The target is a DUF7793 domain-containing protein from Nannocystis.

Target sequence: MPFFYEEATTPQNRPLLRILARDEVTLADAEGLGARIEVGAPNHRWRILSIVEKGTEYSAGARKYFPSLQPKYGAIAVVVTSPIVRAAINMMMRLTGQAPNLRLFTTEAEGLAWLDELEI

Starting nanobody, numbered sequentially along the chain: EVQLVESGGGLVQPGGSLTLSCAASGFTISTAFMAWYRQAPGKKRELVAGISRAGRTDYMDSVKGRFTISRDNAKNSVYLQMNSLRAEDTAVYYCAAYQFWGGELVSYWGQGTLVTVSS

Predicted complex (target, then binder):
């Protein structure tokens, strides 16, 4: 499976969904995430720590589907470990701004710390 | 299948100009942040320029005023105009695309085009 899910807690014991993405993410995989975080589902409005492995690909259907998920999570930290990818993401953030409940980090520890401090 | 294909690289004298093109297929660049990177021999790959979906641009300090990134969403292409070229601009230049949706980051890379600035 291209999504690995782990239910966890932050250091202050707040519910957290950790996601590792790898290989190829299809529409069906994206819909599986949607079902997990939908209204009434177990992880609805949870903090999400999303880690994307280098080389992960997304189908056209998955890419079209993902924007619909934004209202269903409470906050998301996206971990981008590649320095060259991070440089572009930092520039993108400077040019476009960020939603208050979404941030990018270079390490899992930084992303987790932010999610732990954030009030949602 | 998503592809980014760079073209327009070549040999140019110092002070000269060159335009790089990046043609995308398999996705629509209008939804992506587009960037140019370069990698000189023996050096790490570095970000040169980026352009947002709305057309806002930024550059590394050493190329500001000499390089211009642009996009043409109708042609599904991005460009890098390079003026006043210097020997230190010699590198393989890569086009990259980044899409960010609902907390998922997707990236694509081209294969690169060589730019050599030499007398």
């Amino acid at each position: 499976m291209p999504f690995f899910y782990e239910e966890a807690t932050t250091p202050q014991n707040r519910p957290l969904l950790r996601i590792l993405a790898r290989d190829e993410v299809t529409l069906a995989d994206a819909e599986g995430l949607g079902a997990r975080i939908e209204v009434g589902a177990p992880n609805h409005r949870w903090r999400i720590l999303s880690i994307v492995e280098k080389g992960t690909e997304y189908s056209a259907g998955a890419r079209k589907y993902f924007p619909s998920l934004q209202p269903k999570y409470g906050a998301i930290a996206v971990v981008v470990t590649s320095p060259i990818v991070r440089a572009a993401i930092n520039m993108m953030m400077r040019l476009t701004g960020q939603a208050p409940n979404l941030r990018l980090f270079t390490t899992e520890a930084e992303g987790l710390a932010w999610l732990d401090e954030l009030e949602i | 299948e998503v592809q980014l294909v760079e073209s327009g690289g070549g040999l140019v004298q110092p002070g000269g100009s060159l335009t790089l093109s990046c043609a995308a297929s398999g996705f629509t660049i209008s939804t992506a942040f587009m960037a140019w990177y370069r990698q000189a021999p023996g050096k790490k790959r570095e970000l040169v320029a980026g352009i947002s979906r709305a057309g806002r641009t930024d550059y590394m300090d050493s190329v500001k005023g000499r390089f211009t990134i642009s996009r043409d969403n109708a042609k599904n292409s991005v460009y890098l105009q390079m003026n006043s070229l210097r020997a230190e601009d010699t590198a393989v230049y890569y086009c990259a695309a980044y899409q960010f949706w609902g907390g998922e980051l997707v990236s694509y890379w081209g294969q690169g085009t060589l730019v050599t600035v030499s007398s």

All structures here are computed, and every statement about binding is a prediction drawn from those models, not a measurement.

The first design carries G102H in CDR3 and is predicted to bind about as well as the starting nanobody, which serves as the baseline. Glycine only grazes target F66 and Y73, whereas histidine rests against target P67 and Q70 and hydrogen-bonds to the latter. Meanwhile, binder L47 loses contact with target A88, and binder W101 with target R63. The gains and losses may cancel, and the swap is not kept.

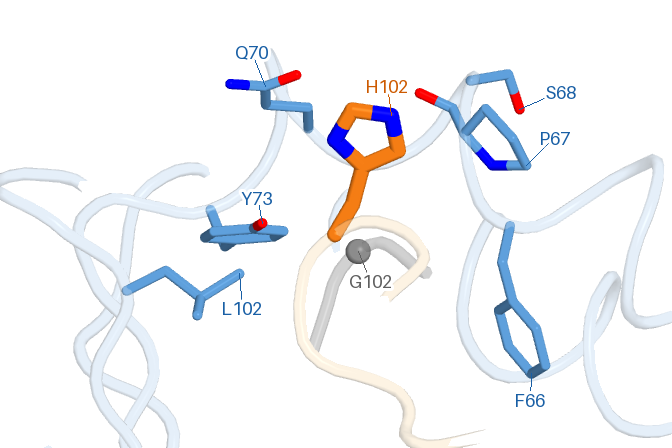
G102H near target F66, P67, Q70 and Y73, with the old side chain gray, the new one orange and target residues blue. In every panel, a dashed line is a polar contact in that particular model; the discussion ignores those that don't recur across predictions.

With G50I in CDR2, the nanobody is predicted to bind worse. Glycine lies just within reach of M91 and L95 on a target helix, and the isoleucine design cannot be placed reliably on the target. A branched side chain may crowd the helix where glycine lets it approach. G50 stays.

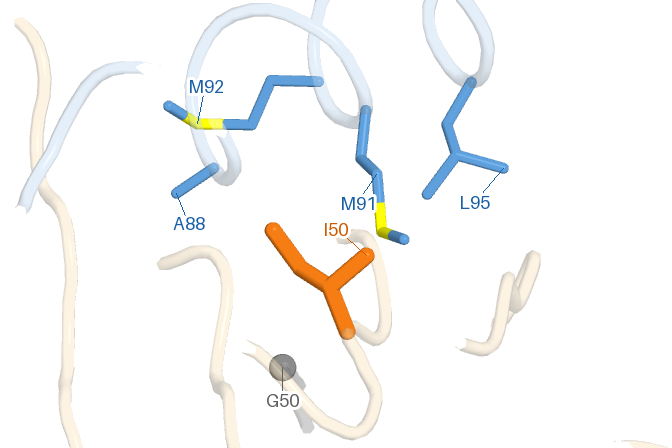
G50I beside target A88, M91, M92 and L95.

F33W, in CDR1, is also predicted to bind worse than the baseline. Phenylalanine sits against target A88, M91 and M92, a nonpolar patch well suited to an aromatic ring. The tryptophan model is too uncertain to supply contacts, but the larger ring plausibly fits this patch less well. The swap is dropped.

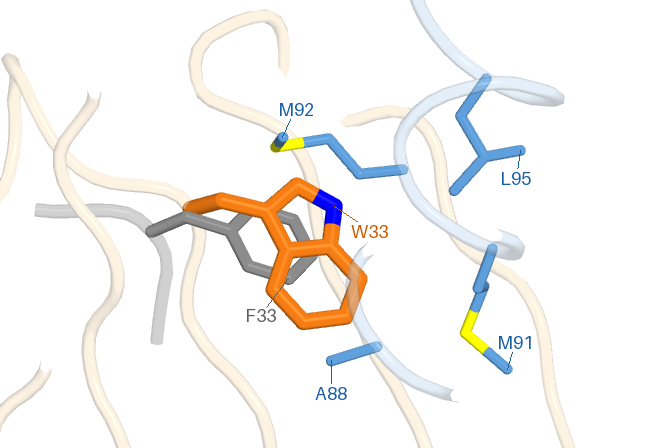
F33W facing target A88, M91, M92 and L95.

The CDR2 swap T57L leaves predicted binding about the same. Threonine and leucine both merely brush target L95, so the added hydrophobic surface seems to find little to cover. Binder F33 gains contact with target L95, while binder L47 loses target A88. The baseline is unchanged.

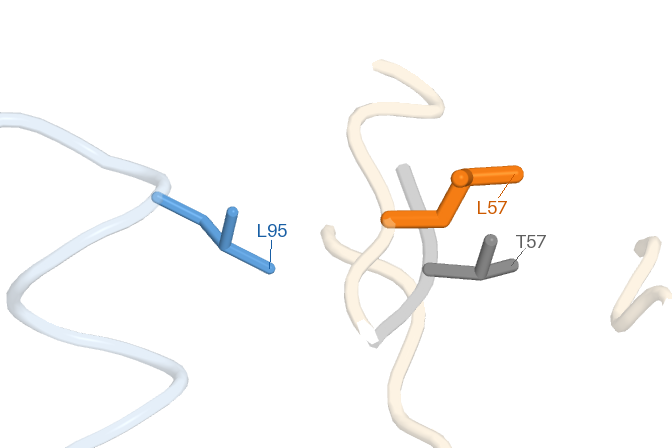
T57L next to target L95.

G103R/Y108P changes two CDR3 residues and is predicted to bind worse. In the baseline, binder G103 skims target Y73, I76, V78 and L102, and binder Y108 hydrogen-bonds to target R63. The new design has no dependable bound arrangement. Arginine would bring a charge into largely nonpolar surroundings, and proline cannot supply tyrosine's hydroxyl. Either could be responsible, and neither is kept.

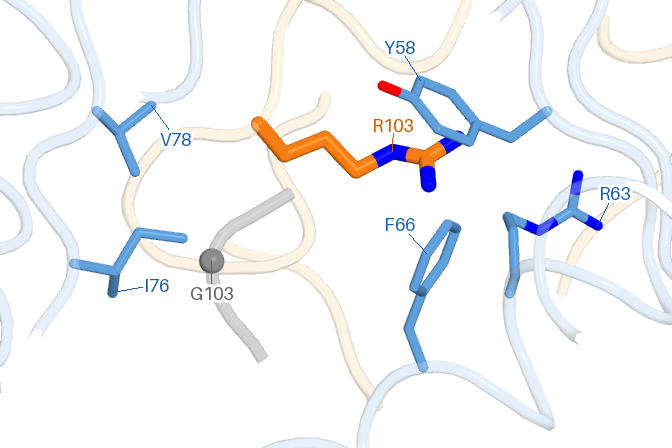
G103R laid onto the baseline's pose, among target Y58, R63, F66, I76 and V78.

A design with F33Y is predicted to bind worse. Tyrosine adds only a hydroxyl to the ring that meets target A88, M91 and M92, yet the binder's placement becomes uncertain. Burying that polar group may be costly. Together with the tryptophan result, this suggests a snug, nonpolar site, and phenylalanine remains.

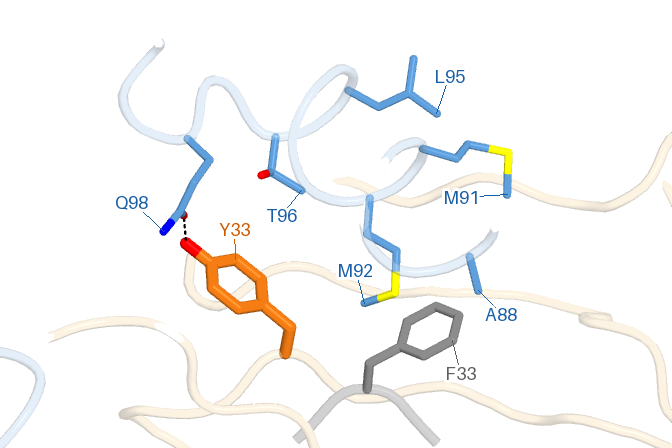
F33Y with target A88, M91, M92, L95, T96 and Q98.

D58S/Y108F, spanning CDR2 and CDR3, is predicted to bind worse. Binder D58 lies against target M91 and L95 and forms a salt bridge with target R94. Serine removes that charge, while phenylalanine removes the hydroxyl available to target R63. No trustworthy model of the complex emerges, and the pair does not reveal which swap matters. Both are set aside.

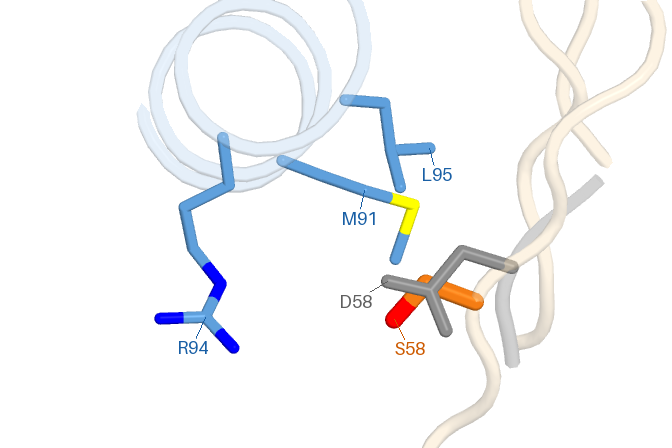
D58S near target M91, R94 and L95.

For G50F/V106M, the prediction is much worse binding. Binder G50 lightly touches target M91 and L95, and binder V106 in CDR3 leans on target Y58. The new contacts cannot be read with confidence. Crowding at position 50 would agree with the isoleucine result, although methionine may contribute too. The baseline stands.

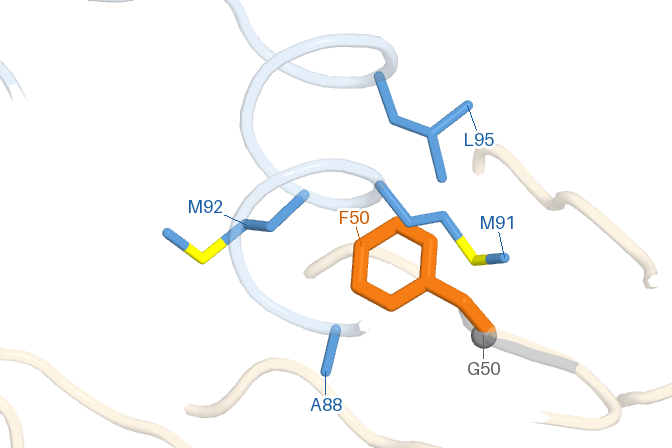
G50F superimposed on the baseline's pose, beside target A88, M91, M92 and L95.

D58N/G103A is likewise predicted to bind much worse. Asparagine lacks the charge that pairs with target R94, and alanine adds a methyl group near target I76 and V78 while restricting the CDR3 backbone. With no reliable structure for this design, the contacts do not explain why such modest swaps cost so much. Neither is carried forward.

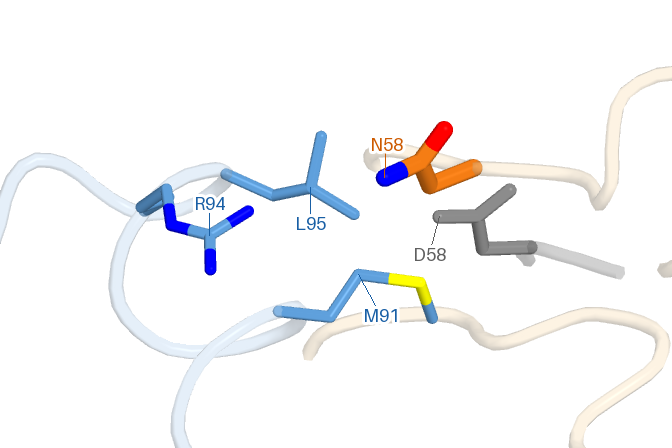
D58N alongside target M91, R94 and L95.

G102Q yields a design predicted to bind worse, so glycine is retained. That glycine makes only glancing contact with target F66 and Y73, and where glutamine would sit is unresolved. Since histidine is tolerated here, size alone is an unlikely cause, and the reason remains open.

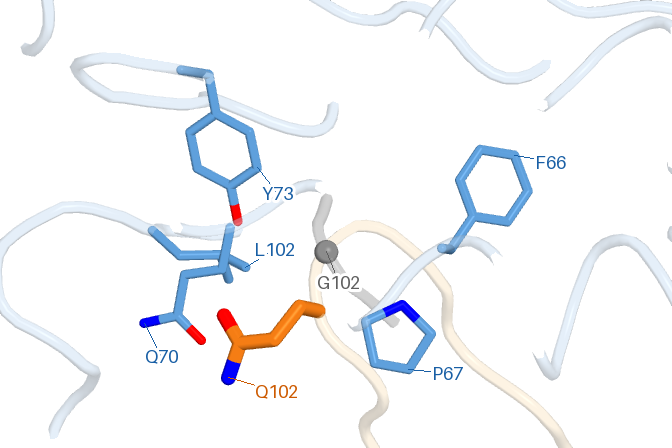
G102Q among target F66, P67, Q70, Y73 and L102.

The CDR3 pair F100I/E104V is predicted to bind better. Isoleucine keeps phenylalanine's contacts with target L102 and L104 but gives up target V78. Valine still nestles against target Y58 and F66, without glutamate's hydrogen bond to that tyrosine. In the binder framework, R45 loses target I84 and L47 loses target A88. The gain may come from removing a charge from an aromatic surface, where it is costly to strip of water, but the two swaps are not tested separately. Both enter the new baseline.

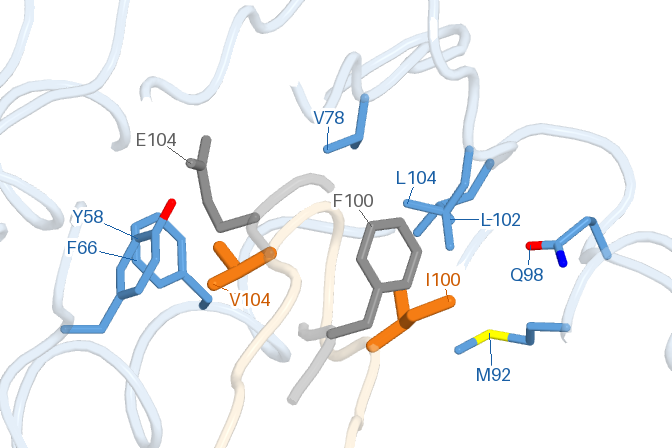
F100I/E104V with target Y58, F66, V78, L102 and L104.

On this baseline, D58G makes no appreciable difference to predicted binding. The salt bridge to target R94 disappears, and the packing against target M91 and L95 dwindles to a light touch. The bridge apparently contributes little overall, as is common when water competes for both charges. Aspartate is kept.

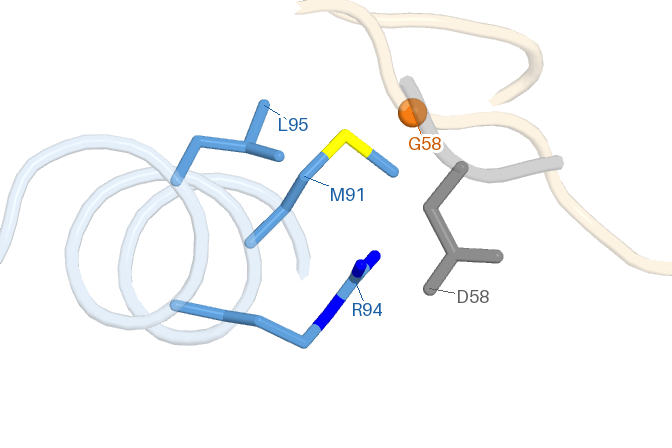
D58G beside target M91, R94 and L95.

R56D reverses a charge in CDR2 and is predicted to bind about as well as the baseline. Arginine lies against target L95 and hydrogen-bonds to its backbone, whereas aspartate preserves only the packing. Neither that bond nor the positive charge appears essential. The swap is not adopted.

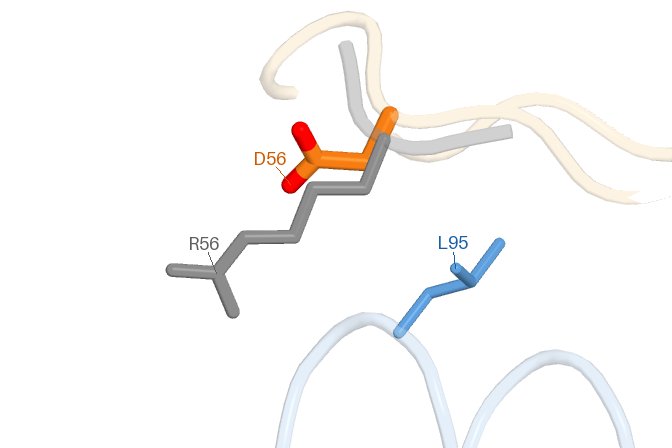
R56D next to target L95.

Predicted binding also holds level with V104Y. Valine contacts target Y58 and F66, and tyrosine extends beyond them to target F3, L33 and S50. Binder I100 also picks up target M92. The cost of accommodating a large ring and its hydroxyl may offset the wider reach, so extra contacts need not mean a better design. Valine stays.

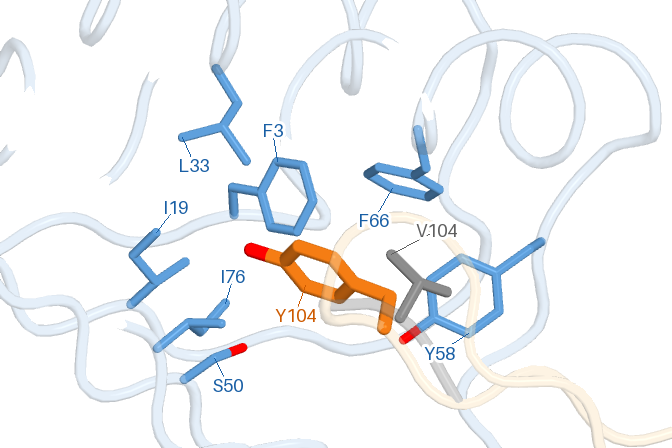
V104Y among target F3, L33, S50, Y58 and F66.

With G103P, the design is predicted to bind better. In the current baseline, the glycine backbone hydrogen-bonds to target Y73. With proline, the backbone bonds to target S50 instead, and the ring tucks against target L33, F66 and I76. Binder R45 also regains target I84, and binder V106 regains target Y58. Proline probably fills a nonpolar hollow while holding the loop in a suitable shape. Arginine and alanine would not restrain it in the same way, though each appears only with a second swap. P103 joins the baseline.

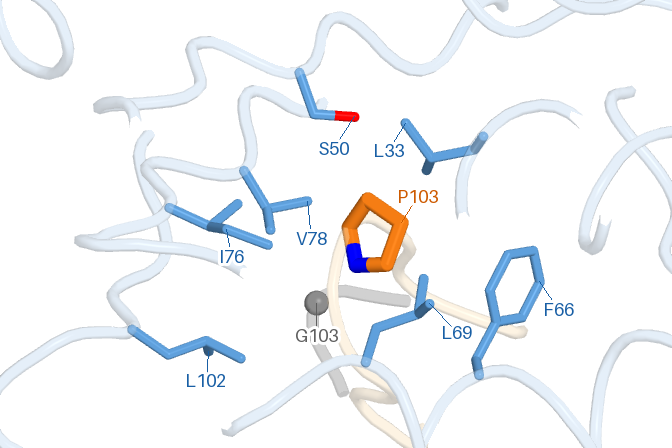
G103P surrounded by target L33, S50, F66, L69 and I76.

W101L, in the same loop, is predicted to bind much better. Tryptophan lies on target F66 and P67, while leucine rests against target R63, whose long side chain offers a nonpolar stretch. That exchange alone does not explain so large a gain. Perhaps the smaller residue lets the loop settle more easily, now that binder P103 and V104 both meet target F66. This design becomes the baseline.

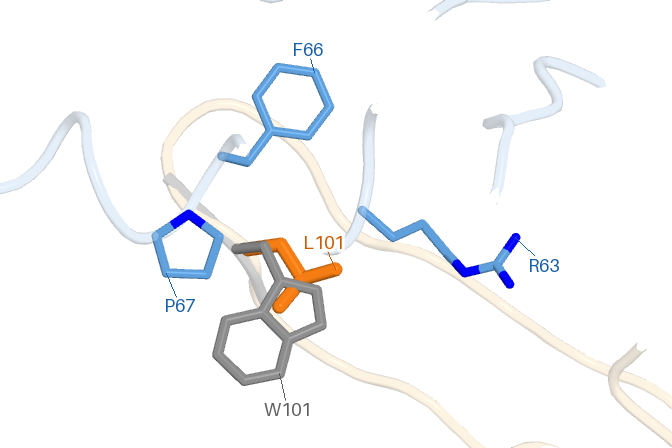
W101L near target R63, F66 and P67.

D58G, repeated with the remodeled CDR3, again leaves predicted binding essentially unchanged. Glycine forfeits the salt bridge to target R94 and scarcely reaches target M91 and L95. The same result in two backgrounds suggests that losing this bridge is not, by itself, what harms the earlier pairs containing D58S and D58N. The baseline keeps D58.

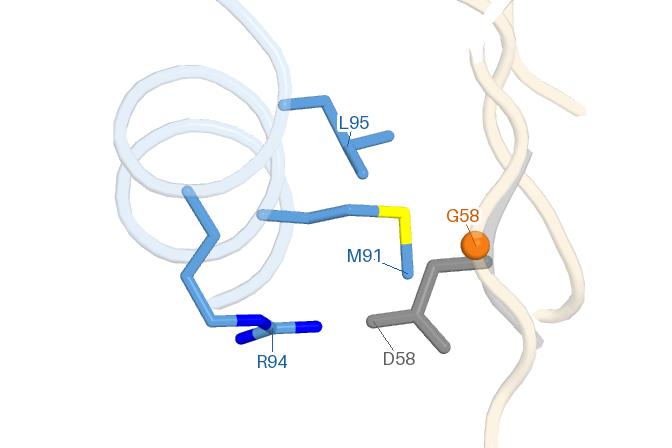
D58G with target M91, R94 and L95.

The best design overall is F100I/W101L/G103P/E104V. It is predicted to bind much better than the starting nanobody, and its interface is modeled with confidence.

Final sequence: EVQLVESGGGLVQPGGSLTLSCAASGFTISTAFMAWYRQAPGKKRELVAGISRAGRTDYMDSVKGRFTISRDNAKNSVYLQMNSLRAEDTAVYYCAAYQILGPVLVSYWGQGTLVTVSS

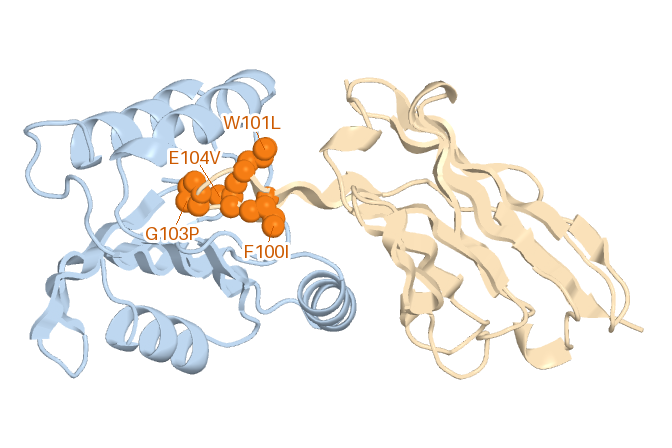
The whole final complex, with the target pale blue, the binder pale orange and side chains that differ from the start as orange spheres.

Against this target, the predictions favor a CDR3 of compact, nonpolar side chains. Binder I100 meets target L102 and L104, binder L101 meets target R63, and binder P103 and V104 share the surface around target F66. Leucine at 101 and proline at 103 have the clearest support, since each improves predicted binding as a single swap. Isoleucine at 100 and valine at 104 are supported as a pair, and 104 also accepts tyrosine. Binder L105 and V106 extend the packing, and binder Y108 hydrogen-bonds to target R63.

The target's helical stretch from I84 to L95 is covered by binder F33, Y37, L47, Y98 and W109, of which only F33 is varied here. The predictions favor phenylalanine over tryptophan or tyrosine at binder position 33, and glycine over a bulky residue at 50. They also argue against glutamine at 102 and, less directly, against replacing Y108. Binder positions 56 to 58 tolerate the single swaps tried. Overall, a close nonpolar fit without crowding appears to count for more in these models than an added hydrogen bond or salt bridge.